An exposed strand edge offers a binder backbone hydrogen bonds, but water can make those too, so the surrounding side chains also have to fit. On this target, an mRNA interferase, such an edge lies beside a helix that mixes greasy and charged groups, and a binder has to satisfy both at once. All structures and binding effects described here were computed, and none was measured.

The target sequence: MKSKTFSNIREIKRGQIYMVNFDPTVGHEIKKTRPAVVIQNDLGNRFSSTTIVAAVTGNGKKFKKAPVCVLIAKDTTKLKKESIILLNQIRTIDKQRLTHFIDILPELTMKELNIQLKISLDLE

The starting minibinder, 73 residues long: GPPIFLKISEKTVFSKKRKLTLTLRVLYEPKNGVFSATVIIRKGRKVIVLQSAISKSLETVERIGEETLKDWQ

This is the structural model for those sequences.
Amino acid sequence: MKSKTFSNIREIKRGQIYMVNFDPTVGHEIKKTRPAVVIQNDLGNRFSSTTIVAAVTGNGKKFKKAPVCVLIAKDTTKLKKESIILLNQIRTIDKQRLTHFIDILPELTMKELNIQLKISLDLE
Amino acid sequence: GPPIFLKISEKTVFSKKRKLTLTLRVLYEPKNGVFSATVIIRKGRKVIVLQSAISKSLETVERIGEETLKDWQ
Repeated sequence: MKSKTFSNIREIKRGQIYMVNFDPTVGHEIKKTRPAVVIQNDLGNRFSSTTIVAAVTGNGKKFKKAPVCVLIAKDTTKLKKESIILLNQIRTIDKQRLTHFIDILPELTMKELNIQLKISLDLE
Repeated sequence: GPPIFLKISEKTVFSKKRKLTLTLRVLYEPKNGVFSATVIIRKGRKVIVLQSAISKSLETVERIGEETLKDWQ
């Protein structure tokens, strides 16, 4: 029995923002519970025990220095402050690491994220 | 149906000092009421920077985009 507490009752979809528990980790891996955006396709999201996420941070210095990133102003989602999606900080995680749903990104944000993800991974 | 994105503006400037081509493109998505400002910086034909800012405020994305253009010129 996976759970009696009804965690993850929402179907996980690409573009959703969740708080994600990254612990435990080793070395310089991303740690603690942080926001992240689901970037795996929805067929994978429906049928796999894992998903793929991109980390979110509030560090404004990373925006100015990152070759690819998406800045989300505080007025745009239910994230509490100006946030940056880091397309070079992606990770496959077990769905159990998703702790709670925050919001869903606008389609325009996903449009920009998709272009930057392709550049980040050297895809056409 | 497919999402609709409207181009609000696009401008390209050339930095002679750094030999860079800088494009600022602003889009609007009516369904969600959001704007994007994307800065594309090329050296020759190679894209070396691609950054986007997203907000419900046109003024906010324009300010961030213009600041990025200024910083790279």

In the starting model, binder Leu50, Ser52 and Ile54, on the fourth strand, paired with the target backbone between Pro67 and Ala73. The second and third strands and an N-terminal loop lay against the target helix bearing Glu107, Leu108, Lys111 and Glu112. Each variant was compared with the parent sequence, meaning the best design up to that point.

Carrying Ala53→Gly, the binder was predicted to attach far less firmly. The alanine, in the pairing strand, had rested against target Leu71, and the variant could not be docked reliably. Glycine both removes a methyl group and loosens the backbone, and either could have undermined the pairing.

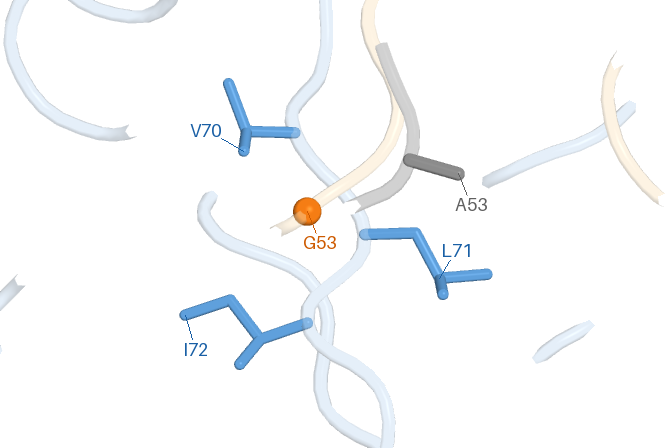
Ala53→Gly laid onto the parent pose near target Val70, Leu71 and Ile72, with the old side chain gray, the new one orange and target residues blue. Throughout, dashed lines are the polar contacts of just the one model drawn; only those that persist from model to model count as bonds in the text.

Glu29→Arg rendered the binder far less potent in predicted binding. From the second strand, the glutamate had touched target Glu107 and Leu108 and hydrogen-bonded to the Leu108 backbone. Arginine might seem a better neighbor for acidic Glu107, yet no dependable pose emerged. Accepting that backbone hydrogen bond probably mattered more than relieving the repulsion.

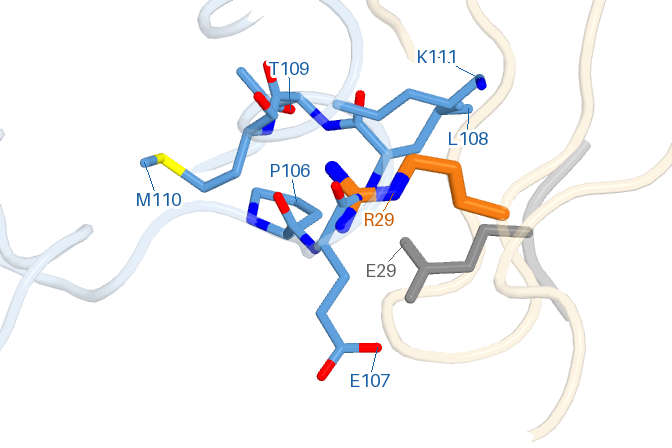
Glu29→Arg superimposed on the parent pose, beside target Pro106 through Lys111.

On this prediction, Phe5→Tyr would make binding weaker. The ring, in the N-terminal loop, kept target Leu108 and Lys111 but left Glu107. Binder Pro3 also lost Glu107, and binder Leu27 lost Lys111, suggesting that the added hydroxyl disturbed packing beyond its own position.

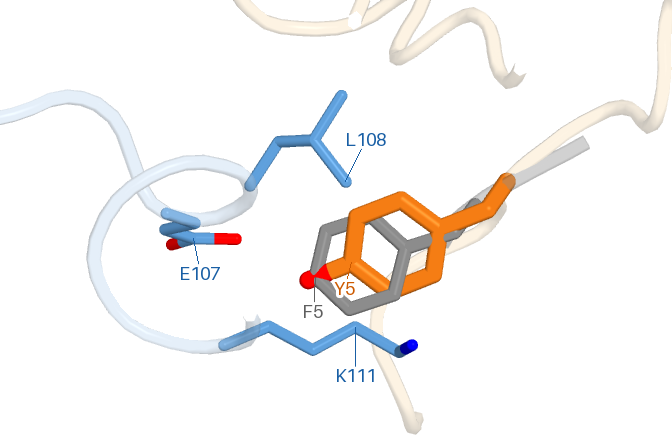
Phe5→Tyr with target Glu107, Leu108 and Lys111.

With Ser52→Thr, the binder was expected to hold on far less firmly. Besides pairing with the backbone of target Cys69 and Leu71, the serine had sat against Glu112 and hydrogen-bonded to Gln116. Threonine keeps the hydroxyl, but the variant had no convincing placement, perhaps because an extra methyl did not fit between the target's strand and helix.

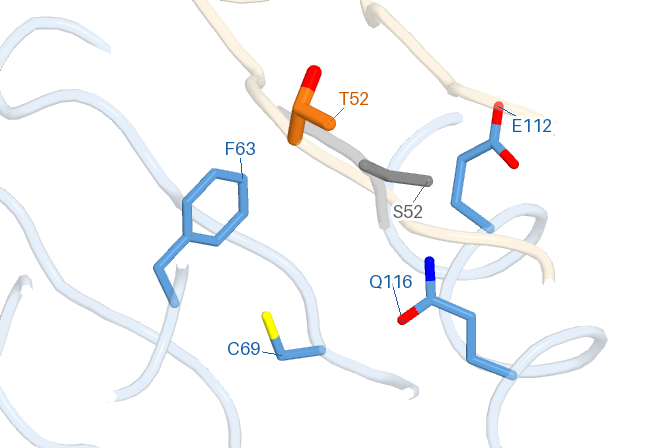
Ser52→Thr laid onto the parent pose among target Phe63, Cys69, Glu112 and Gln116.

Val49→Ala made the modelled binder more potent at binding. The valine, on the fourth strand, had only grazed target Pro67, whereas alanine settled against it. Binder Val47 also reached target Ile119, and the backbone of binder Leu50 gained a hydrogen bond to target Gln116. A smaller side chain apparently let the strand seat more closely. This variant became the parent sequence.

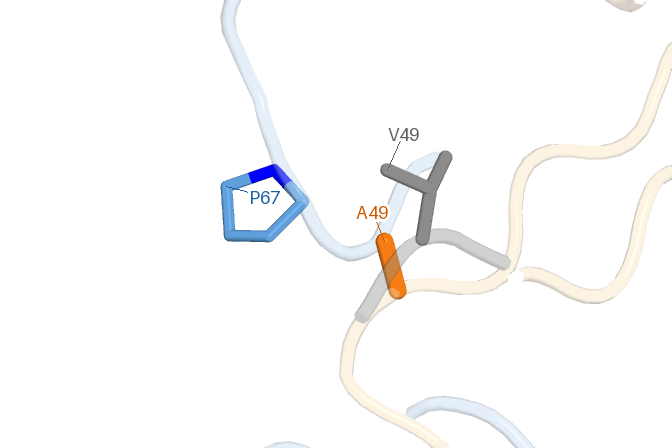
Val49→Ala beside target Pro67.

The prediction for Ala53→Ile was that binding would be about the same. Isoleucine retained target Leu71 and reached Phe63, while Ile64 in the binder's helix lost its own contact with Phe63. One hydrophobic contact seems to have replaced another, and the alanine stayed.

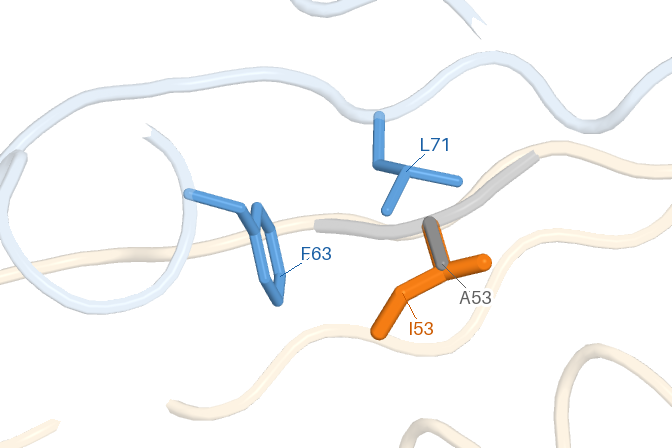
Ala53→Ile with target Phe63 and Leu71.

Carrying Phe5→Ile, the binder was computed to attach less firmly. Like tyrosine, isoleucine kept target Leu108 and Lys111 but not Glu107, and binder Leu27 again came away from Lys111. A new hydrogen bond from binder Ser52 to target Glu112 seemingly did not make up for looser packing along the helix.

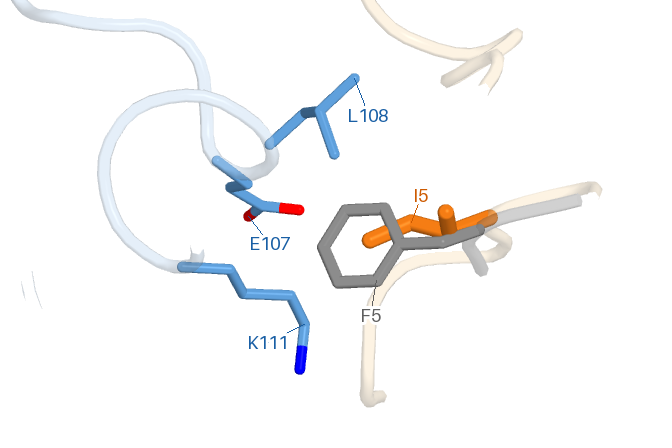
Phe5→Ile against target Glu107, Leu108 and Lys111.

Lys56→Arg left the binder's predicted binding potency essentially unchanged. Both long, positive side chains lay against target Thr76 from the loop after the fourth strand, and arginine added a hydrogen bond to that residue's backbone. Competition with water may have made the bond worth little. Lysine was retained.

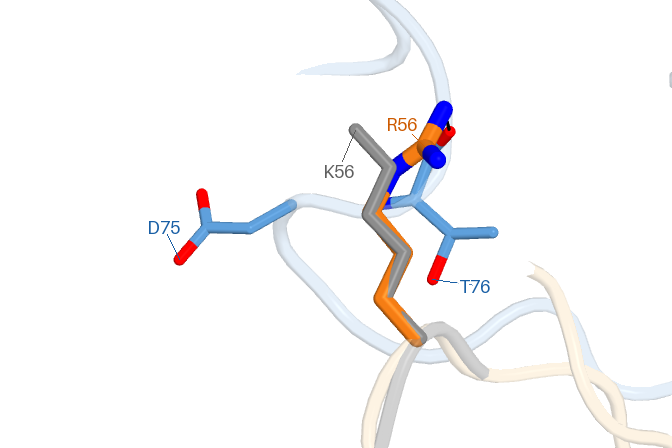
Lys56→Arg near target Asp75 and Thr76.

According to the model, Ser55→Leu would make binding much weaker. At the end of the fourth strand, serine had just brushed target Ala73 and Thr76. Leucine pressed on Ala73, and binder Val34 shifted from target Pro106 to Thr76. Binder Ser52 and Lys56 even gained hydrogen bonds, so the contacts do not readily explain the large penalty.

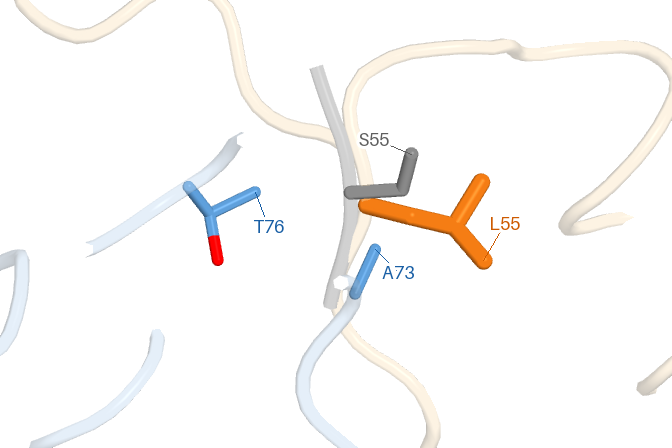
Ser55→Leu with target Ala73 and Thr76.

With Glu29→His, the binder was predicted to attach far less firmly. Histidine still touched target Leu108 but made no hydrogen bond to its backbone. Binder Pro3 and Phe5 both lost target Glu107, and Phe5 also lost Leu108. Together with the arginine result, this suggested that the glutamate anchored the binder at the start of the helix, where backbone NH groups need partners.

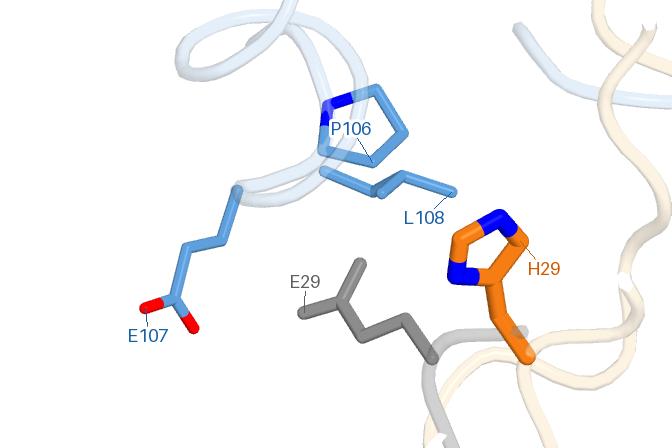
Glu29→His beside target Pro106, Glu107 and Leu108.

Val34→Leu rendered the binder less potent in computed binding. On the third strand, valine had bridged target Pro106 and Leu108, while leucine touched Pro106 and Thr76. Binder Ile54 picked up Leu108, but binder Asn32 and Leu50 lost target Pro106 and Ile119, respectively. The longer side chain may have nudged the sheet into a poorer fit.

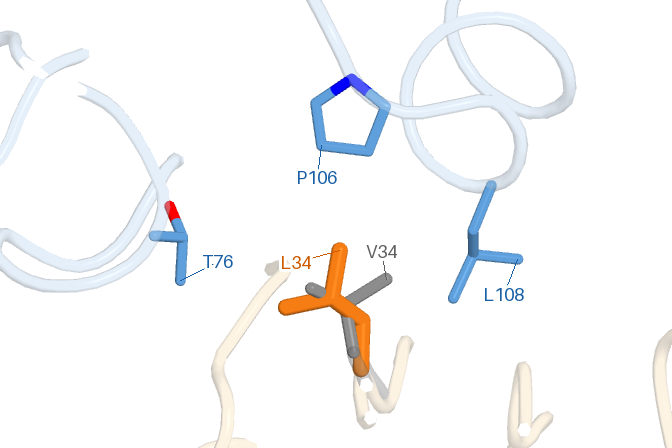
Val34→Leu among target Thr76, Pro106 and Leu108.

On this prediction, Val47→Pro would make binding stronger. Proline, early in the fourth strand, kept valine's contact with target Ile119. Farther away, binder Ile54 gained target Thr76 and Pro106, and binder Val34 traded Leu108 for Thr76, while binder Leu27 and Leu50 lost target Lys111 and Ile119, respectively. The contacts give no simple explanation, though proline's ring may have held the backbone in a favorable shape. The mutation joined Val49→Ala in the parent sequence.

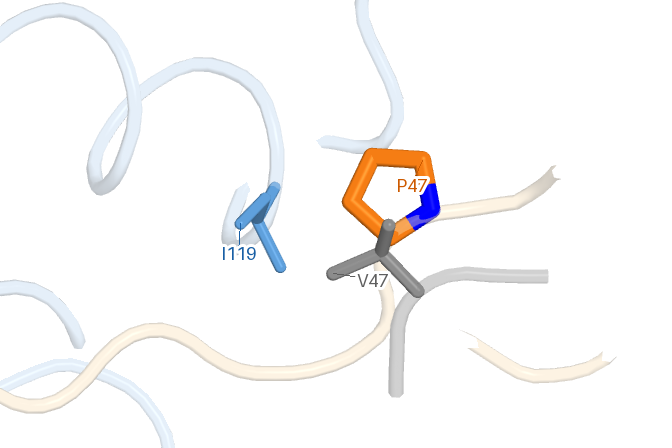
Val47→Pro beside target Ile119.

Carrying Asn32→His, the binder was expected to attach about as firmly as before. Either residue leaned on target Pro106 from the loop between the second and third strands, and no other contacts changed. The ring apparently offered nothing extra, so asparagine stayed.

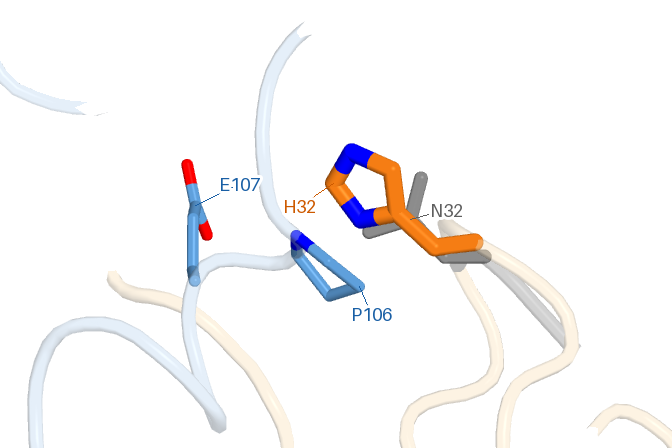
Asn32→His near target Pro106 and Glu107.

Ser52→Leu made the binder far less potent at binding in the prediction. The serine had paired with target Cys69 and Leu71 through its backbone, which leucine could in principle also do, yet no trustworthy complex was found. As with threonine, a lack of room was the likely cause.

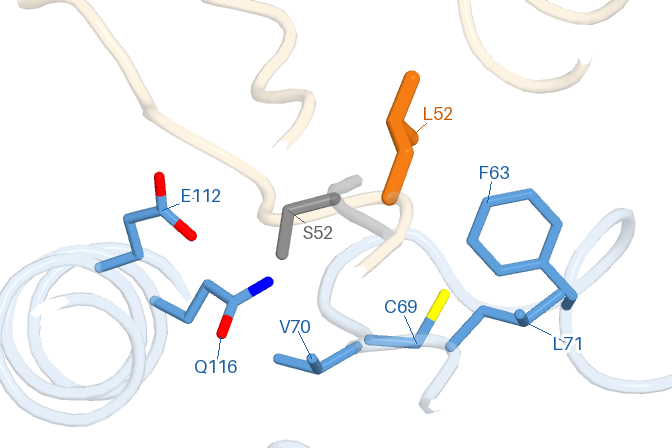
Ser52→Leu overlaid on the parent pose, with target Cys69, Leu71, Glu112 and Gln116 among its neighbors.

Phe5→Ile, now made in the parent sequence containing Pro47, was predicted to make little difference to binding. Isoleucine again kept target Leu108 and Lys111 and lost Glu107, but this time binder Pro3 picked up Lys111. Binder Leu27 also had no Lys111 contact left to lose, which may be why the same mutation fared differently here. It was not carried forward.

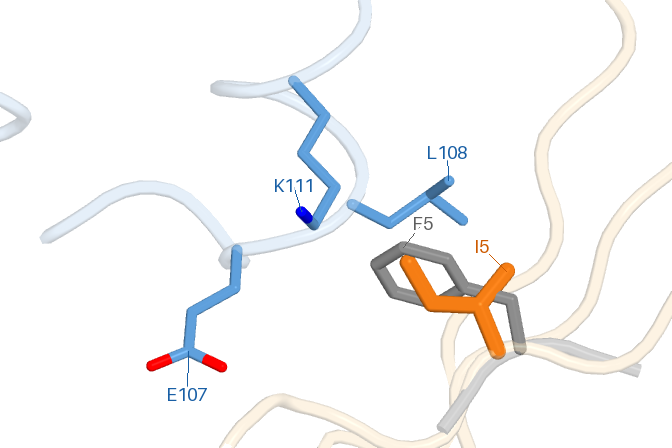
Phe5→Ile alongside target Glu107, Leu108 and Lys111.

With Phe5→Trp, the modelled binder attached with roughly equal firmness. The larger ring covered target Leu108 and Lys111 but not Glu107, where binder Ile4 took over from Pro3. Binder Ser36 lost its contact with Leu108. This background seemed to tolerate hydrophobic residues of different sizes, and phenylalanine remained.

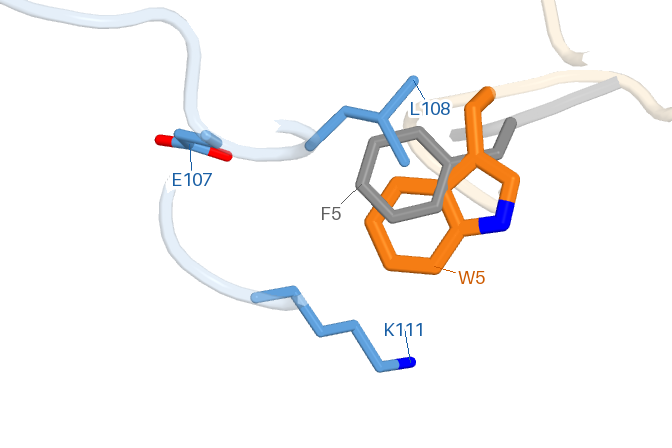
Phe5→Trp with target Glu107, Leu108 and Lys111.

Ser55→Asp lowered the binder's predicted binding potency. Aspartate, like leucine, leaned on target Ala73, which serine had only skimmed. The rearrangement that accompanied Pro47 was reversed, with binder Val34 and Ile54 leaving target Thr76, and Ile54 leaving Pro106. Since a greasy and a charged replacement both fared worse, size was plausibly the shared problem.

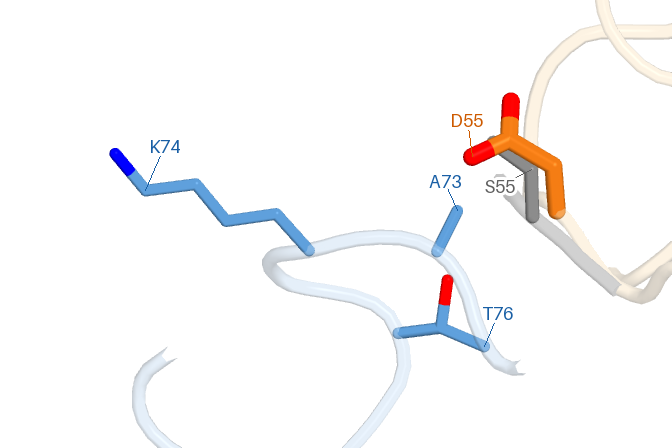
Ser55→Asp near target Ala73, Lys74 and Thr76.

By the calculation, Thr68→Asn would make binding much weaker. This threonine in the binder's helix had only glancing contact with target Phe63, and asparagine found no consistent partner on the target. Among other shifts, binder Gln51 stopped packing against Phe63. Such a slight direct contact hardly explains the drop, and asparagine may instead have weakened the helix's support of the pairing strand.

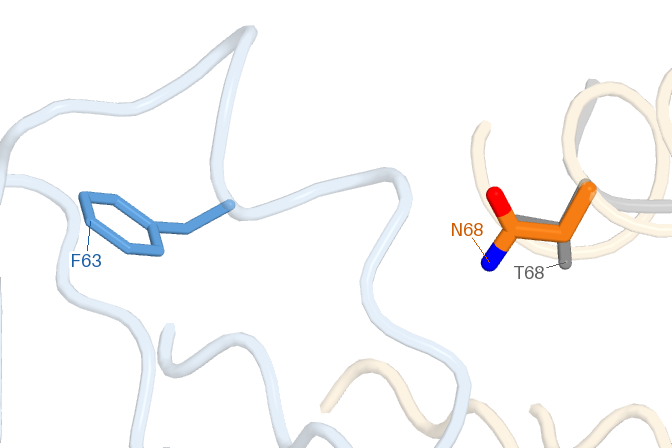
Thr68→Asn beside target Phe63.

The best design overall carried Val47→Pro/Val49→Ala. It was predicted to bind far more strongly than the starting design, and its interface was modelled with confidence.

Its sequence: GPPIFLKISEKTVFSKKRKLTLTLRVLYEPKNGVFSATVIIRKGRKPIALQSAISKSLETVERIGEETLKDWQ

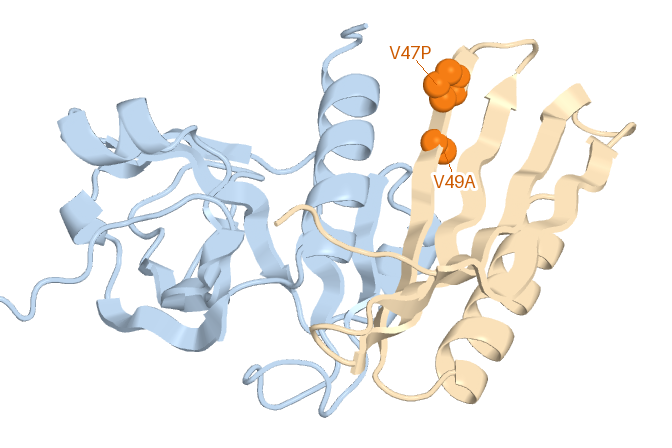
The whole final complex, with the target pale blue, the binder pale orange, and binder Pro47 and Ala49 as orange spheres.

For this target, the predictions favor a binder strand that pairs closely with the target backbone from Pro67 to Ala73, using binder positions 50, 52 and 54. Small side chains appear to make that approach possible: alanine at 49 and serine at 52 and 55, with proline preferred to valine at 47. Position 53 needs a side chain to meet target Leu71, and either alanine or isoleucine serves. In the best model, binder Leu50 and Ile54 supplied hydrophobic packing, Gln51 hydrogen-bonded to the backbone of target Phe63 and Ala66, and binder Ser36 and Thr38 offered hydroxyls to target Glu112. Binder Lys31 and Lys46 formed salt bridges with target Glu107 and Asp122, respectively, although none of these supporting residues was varied.

Facing the target helix, the predictions favor glutamate at binder position 29 for the Leu108 backbone, despite the like charge nearby, along with valine at 34 and a hydrophobic residue at 5, where nothing tried beat phenylalanine. They argue against glycine at 53, asparagine in place of threonine at 68, giving up the carboxylate at 29, and adding bulk at 34, 52 or 55.